# Fitting a helical minibinder to a DUF982 protein

A binder for this site on a DUF982 domain-containing protein from *Sphingomonas* faced a mixed chemical surface. Methionines, isoleucines and prolines lay among glutamines and charged side chains, so the problem was to cover nonpolar atoms without depriving their polar neighbors of partners.

Target sequence: MSIAEKAKKTVLSIEIPRDELACRLAEASMGVKRPVGATVSQAFAQMAIIDPGQPDRWRAAADAAVLYFHQCLNAARQPS

Starting minibinder, 72 residues: SSAAASGNNSPAALRRLIKMLKRNIKIVKKAIKKVKKEIKEVGSKKRLAELKWLLGLYKKALNRQKYRLERA

The two are predicted to dock like this:
């Protein structure tokens, strides 16, 4: 296995934490970061108190992004 | 809650949804005013960051309620 193939396999094995990605999408959309030291669980708990459906909407956005990322990686496995 | 409103399209259910959304908008607008007042009085950078996060959450919630009311 070449160095390039090992690097691709390493990238493919990296798990993207669903809730961390979802929270980062929310931060980007709002133009602010969650408070220093707040966990994603704490950030989503506060979000759900204000808007109960919002965490799940960000989770759905994260799922769509991960699916697209996997589709891109699968296409890259087929060198032309 | 979203579960109480799901799948029901009767005129009475729609009127209840509209009433709920209008009430939610009032509540969130009041919360935004309160947070903006606290931001003006805040003395620490840590608390300011917390208030800016909270303000962002309320603004997103407000926009969601307005969007749903517009579609109702």
């Amino acid at each position: 296995m070449s160095i390039a193939e090992k690097a691709k396999k390493t990238v493919l094995s990296i798990e993207i934490p669903r809730d961390e990605l979802a929270c980062r999408l929310a931060e980007a959309s709002m133009g602010v970061k969650r408070p220093v030291g707040a966990t994603v669980s704490q950030a989503f708990a506060q979000m759900a108190i204000i808007d109960p459906g919002q965490p799940d909407r960000w989770r759905a956005a994260a799922d769509a992004a991960v699916l697209y990322f996997h589709q891109c990686l699968n296409a890259a496995r087929q060198p032309s | 809650s979203s579960a109480a409103a799901s799948g029901n399209n009767s005129p009475a259910a729609l009127r209840r949804l509209i009433k709920m959304l209008k009430r939610n908008i009032k509540i969130v607008k009041k919360a935004i005013k309160k947070v903006k007042k606290e931001i003006k009085e805040v003395g620490s950078k840590k608390r300011l960051a917390e208030l800016k996060w909270l303000l962002g959450l309320y603004k997103k919630a407000l926009n969601r309620q307005k969007y749903r009311l517009e579609r109702a």

Every structure and outcome here was computed, and none was measured. Each step made substitutions in the binder then ranked highest, the running best. Residues belong to the binder unless marked as the target's.

## The contact face of helix 2

Step 1 combined L54E and A61P in the binder's second helix. L54 had rested against target Q46, while A61 had grazed target I50 and D51. The predicted change in binding was a decrease, so the starting design was kept. E54 only brushed target I50, and P61 settled against target D51. Nearby, K60 traded its hydrogen bond to target S29 and contact with target M30 for packing against target Q54 and W58. Proline cannot donate a backbone hydrogen bond and may have distorted the helix, though the glutamate could share the blame.

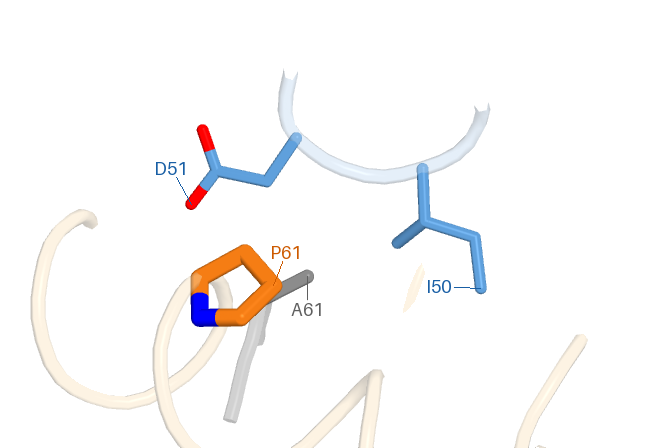
A61P beside target I50 and D51, with the old side chain gray, the new one orange and target residues blue. Only one of the repeated predictions is pictured each time, with dashes for its possible hydrogen bonds; only those that persist from model to model count as bonds in the text.

Step 2 made K52I and W53R. K52 had skimmed target V32, whereas W53 had lain against target E27, M30, K33, R34, P35 and A43 and hydrogen-bonded to target Q46. The modelled outcome for engagement of the target was a large loss. No reliable bound arrangement emerged, so new contacts could not be assigned. Arginine probably replaced the broad indole ring poorly, and it would have brought positive charge toward target K33 and R34.

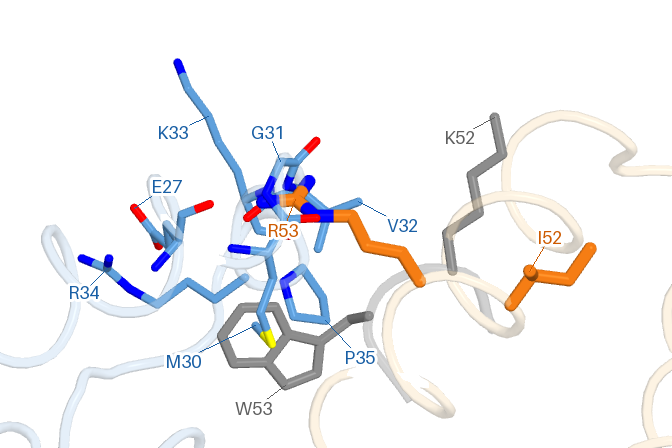
W53R and K52I laid onto the earlier pose, near target E27 and M30 through P35.

Step 3 introduced L54A, Y58M, K60F and R64Y. L54 had touched target Q46, Y58 target I50, and K60 target S29 and M30, while R64 had sat against the similarly charged target R57. Against the running best, this variant lost heavily on predicted affinity. Its placement was uncertain. Any relief of charge repulsion was perhaps outweighed by lost packing and the removal of the lysine's hydrogen bond.

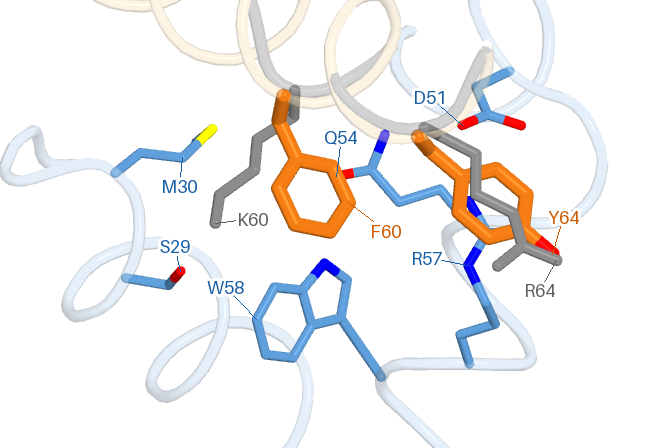
K60F and R64Y superimposed on the earlier pose, with target S29, M30, R57 and W58.

## Position 57 and its neighbors

Step 4 paired L57Q with R64P. L57 had nestled among target M30, Q46, M47 and I50, and R64 had leaned on target R57. With these substitutions, the binder was expected to bind far worse. The complex could not be modelled with confidence. A polar amide among methionines and a proline within the helix were both plausible causes.

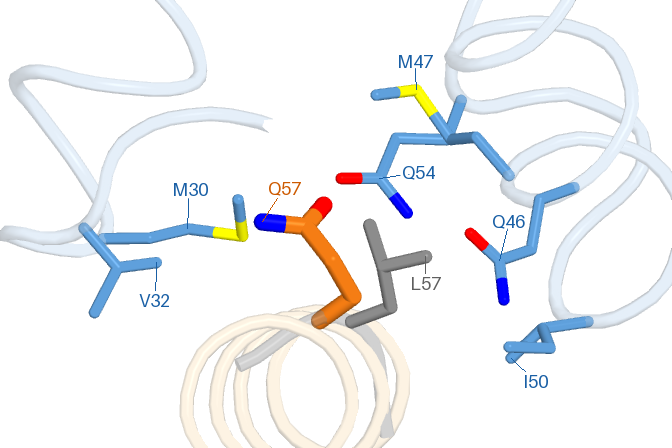
L57Q on the earlier pose, among target M30, Q46, M47 and I50.

Step 5 made L57V alone, shortening the side chain that had met target M30, Q46, M47 and I50. The computed change in binding was a large decrease. There was no dependable placement to inspect. Valine is nonpolar too, but it branches closer to the backbone, and its shorter reach may have mattered in this particular sequence.

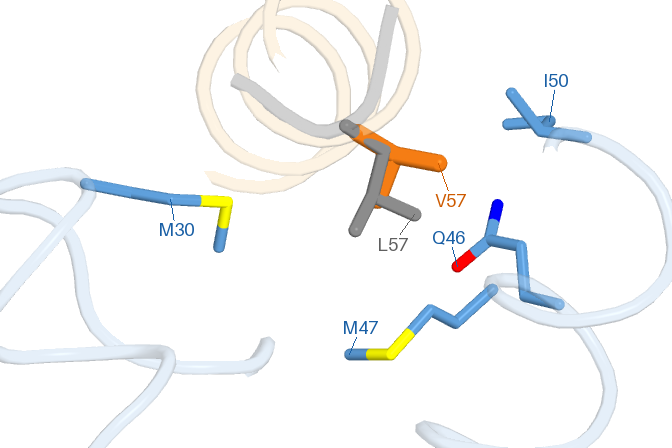
L57V overlaid on the earlier pose, facing target M30, Q46, M47 and I50.

Step 6 combined W53E and G56I. W53 had covered the target loop from K33 to P35, and G56 had made slight contact with target M30. The predicted outcome for engagement was a large loss. The binder found no clear position. Glutamate probably left the loop poorly covered and may have been repelled by target E27, while isoleucine could have crowded a space sized for something smaller.

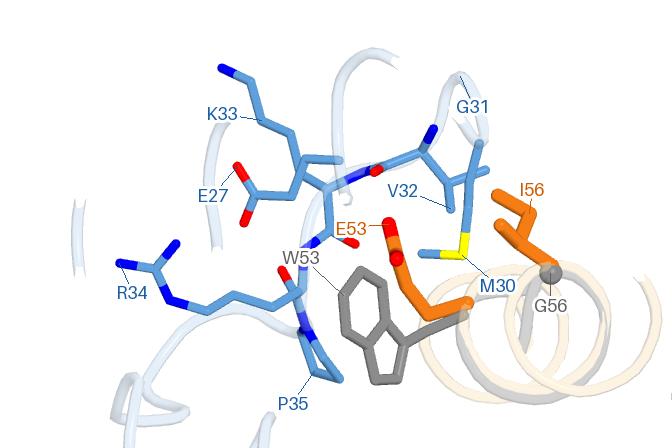
W53E and G56I placed on the earlier pose, beside target E27 and M30 through P35.

Step 7 made W53E, L57G, K60I and R64F. The original side chains had formed a stripe along the helix, meeting the target's loop, M47, S29 and R57, respectively. Against the running best, the variant fell far behind on modelled affinity. Its contacts were unresolved. Losing both the indole and the leucine likely removed packing that new nonpolar groups farther along could not replace.

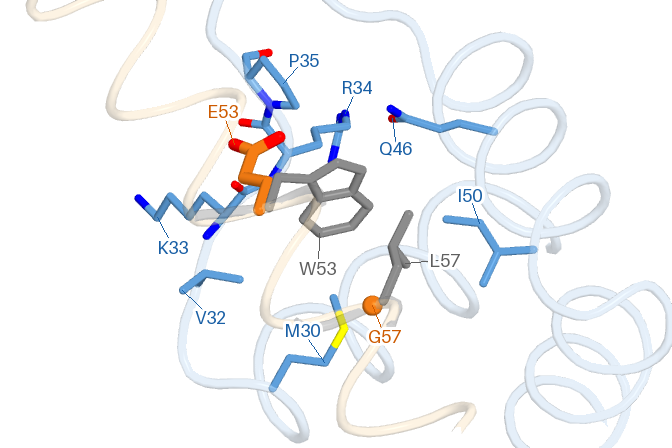
W53E and L57G mapped onto the earlier pose, with target M30, P35, Q46 and I50.

Step 8 altered the same stripe with W53E, L57E, K60E and R64W. W53, L57 and K60 had all touched target M30, and R64 had adjoined target R57. So changed, the binder was predicted to bind much worse. No trustworthy complex resulted. Carboxylates are costly to strip of water, which probably made these glutamates poor neighbors for methionine.

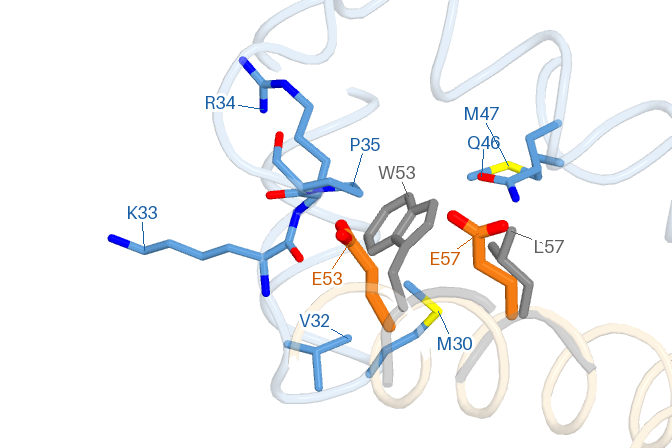
W53E and L57E on the earlier pose, near target M30, R34, P35 and M47.

Step 9 brought together L57A, Y58V, K60R and A61E. L57 and Y58 had both pressed on target I50, K60 had hydrogen-bonded to target S29, and A61 had grazed target I50 and D51. Predicted binding showed a large decrease, leaving the starting design still the running best. The bound geometry was uncertain. Smaller side chains may have uncovered target I50, and E61 may have been repelled by target D51.

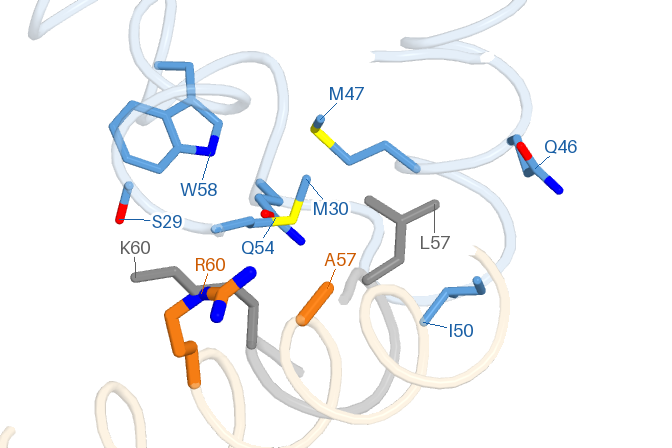
L57A and K60R laid over the earlier pose, with target S29, M30, M47 and W58.

## Helix 1 and the middle of the interface

Step 10 paired N24R with L57V. N24, in helix 1, had made no persistent target contact, while L57 had touched target M30, Q46, M47 and I50. The computed outcome for engagement was an improvement, and both substitutions were carried forward.

V57 packed against target M30, M47 and I50 and made a backbone hydrogen bond to target Q54. W53 switched its hydrogen bond from target Q46 to the backbone of target A43, K60 reached target W58, and A61 closed against target D51. Because L57V alone had fared so badly, N24R evidently made the difference alongside valine. The contacts did not explain how, since R24 also lacked a steady target partner.

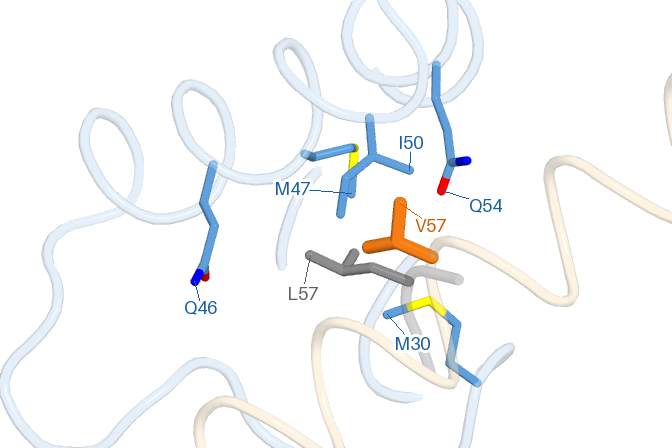
L57V among target M30, Q46, M47, I50 and Q54.

Step 11 made V57N, Y58F, A61V and R64M. V57 had met target M30, M47 and I50, with Y58 against target I50, A61 against target D51 and R64 against target R57. Against the new running best, the variant lost by a wide margin on predicted affinity. It could not be placed reliably. Asparagine resembles valine in size, making its polarity a reasonable suspect, although extra bulk at position 61 could also have interfered.

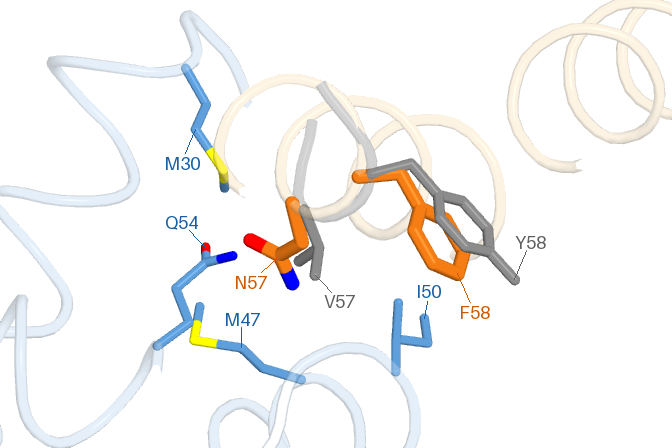
V57N and Y58F superimposed on the earlier pose, beside target M30, M47, I50 and Q54.

Step 12 introduced W53E, V57K, K60V and R64I. W53 and V57 had shared target M30 and M47, K60 had touched target S29, M30 and W58, and R64 had met target R57. With this set, the binder was expected to bind far worse. Its position was undetermined. Putting charges where nonpolar side chains had covered the methionines was a likely cause.

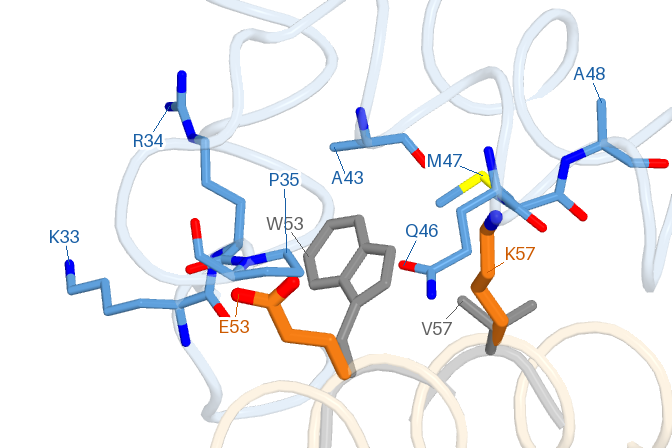
W53E and V57K on the earlier pose, near target R34, P35, A43 and M47.

Step 13 combined E50P, V57N, A61R and R64Y. E50 had rested on target P35, V57 on the target methionines and I50, A61 on target D51, and R64 on target R57. The modelled change in binding was a large decrease. No convincing arrangement was found. Although R61 might in principle have paired with target D51, its bulk, the helical proline or the polar N57 could each have spoiled the fit.

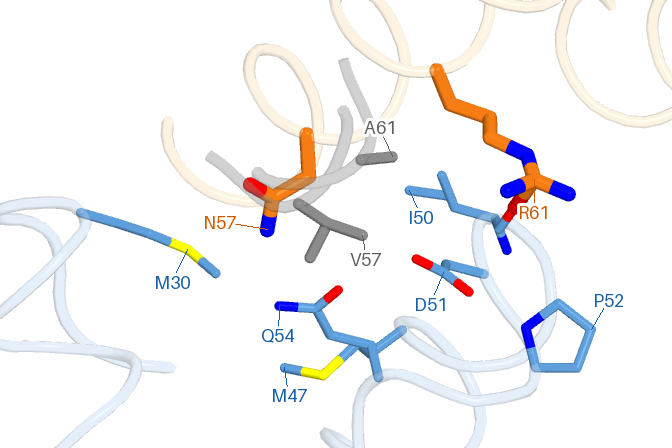
V57N and A61R with target M30, M47, I50, D51, P52 and Q54.

## The surfaces around W53

Step 14 made L54F alone, where leucine had by then been touching target Q46 and I50. The predicted outcome for engagement was an improvement, and F54 joined the running best. The ring kept the same partners, while neighboring W53 gained contact with target V32. A broader nonpolar surface probably covered this patch better and may have helped seat the tryptophan.

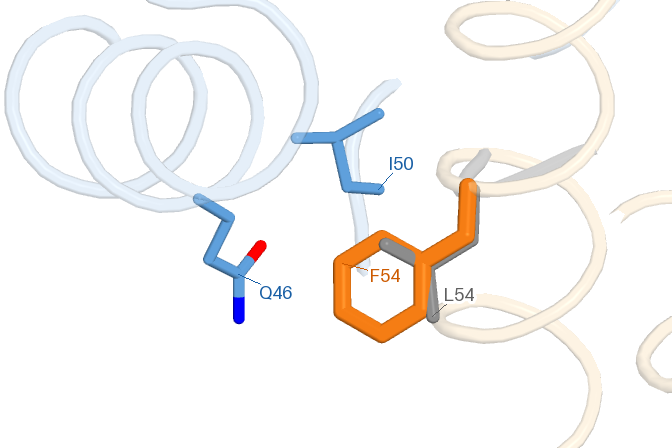
L54F beside target Q46 and I50.

Step 15 made A49E, F54M, V57I and Y58R. A49 had skimmed target P35 and V36, while F54, V57 and Y58 had converged on target I50. Against the running best, the variant lost heavily on computed affinity. Its contacts could not be established. Removing both aromatic rings and adding a charge may have broken up this cluster, so the result said little about isoleucine itself.

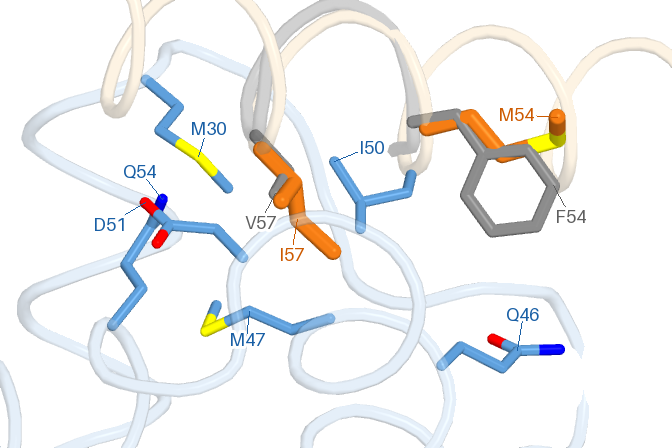
V57I and F54M overlaid on the earlier pose, with target M30, Q46, M47 and I50.

Step 16 introduced A49I, E50V, V57Q and K60G. A49 and E50 had bordered target P35, V57 had faced target M30, M47 and I50, and K60 had spanned target S29, M30 and W58. Once these were made, the binder was predicted to bind much worse. No secure placement emerged. An amide at position 57 again looked unsuitable, and glycine would have forfeited the lysine's side-chain contacts.

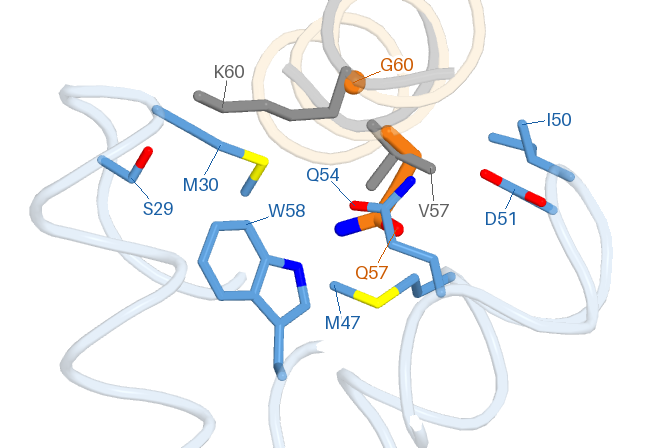
V57Q and K60G on the earlier pose, near target S29, M30, M47 and W58.

Step 17 combined V28G, V42T, G56A and A61G. Neither V28 in helix 1 nor V42 in the loop had held a steady target contact. G56 had grazed target M30, and A61 had rested against target D51. The predicted change in binding was an increase, and all four substitutions were kept.

A56 packed against target M30 and V32, whereas G61 only brushed target I50, D51 and Q54. G28 grazed target I50, and T42 had no lasting partner. Elsewhere, R24 reached target P52 and Y58 reached target I49, while F54 left target I50. W53 lost contact with target E27 and returned its hydrogen bond from target A43 to target Q46. The new methyl group may have filled a gap while the glycines let the helices resettle, but no substitution was tested separately.

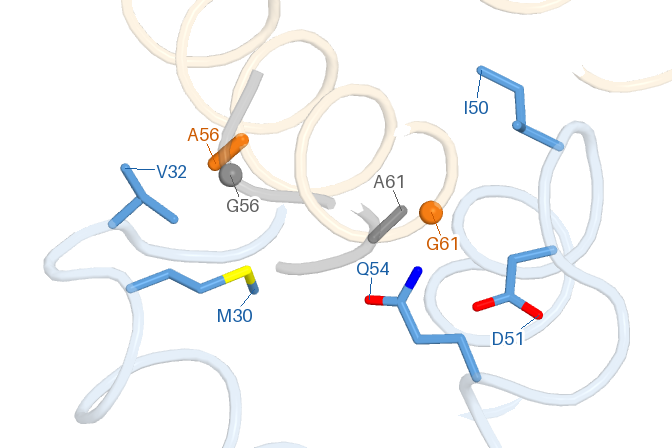
A61G and G56A beside target M30, V32, I50, D51 and Q54.

## The interface as a whole

The best design carried N24R, V28G, V42T, L54F, G56A, L57V and A61G. It was predicted to bind far better than the start, with a confidently modelled interface.

Final sequence: SSAAASGNNSPAALRRLIKMLKRRIKIGKKAIKKVKKEIKETGSKKRLAELKWFLAVYKKGLNRQKYRLERA

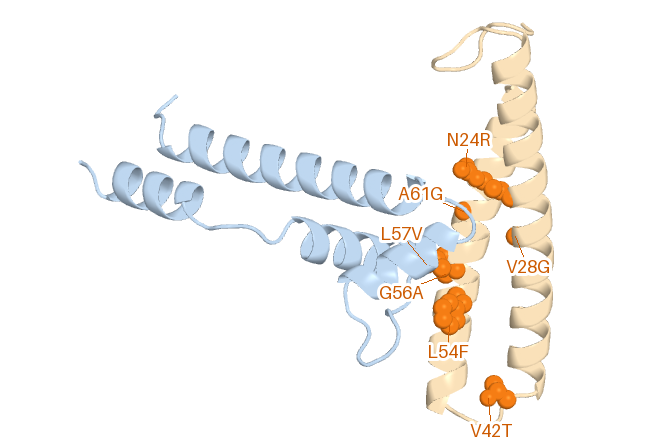
The final complex, with the target pale blue, the binder pale orange and side chains differing from the start as orange spheres.

The predictions favored a nonpolar center on helix 2. W53 covered the target's V32 to P35 loop and both methionines, M30 and M47, while hydrogen-bonding to target Q46. Aromatic F54 lay against target Q46, and Y58 against target I49 and I50. Compact A56 and V57 fitted beside target M30, although valine was favored only in designs that also had R24.

Around that center, the favored design kept E50 against target P35, K60 against target M30, Q54 and W58, and a very small residue at position 61. R64 and Q65 met target D51, the glutamine through a hydrogen bond. No variant replacing R64 improved despite its closeness to target R57, though each carried other changes.

The predictions argued against charge at position 53, polar or charged side chains at 57, loss of the ring at 58, bulk at 61 and proline in helix 2. Those warnings came from combined substitutions, so they were firmer as a pattern than as verdicts on single residues.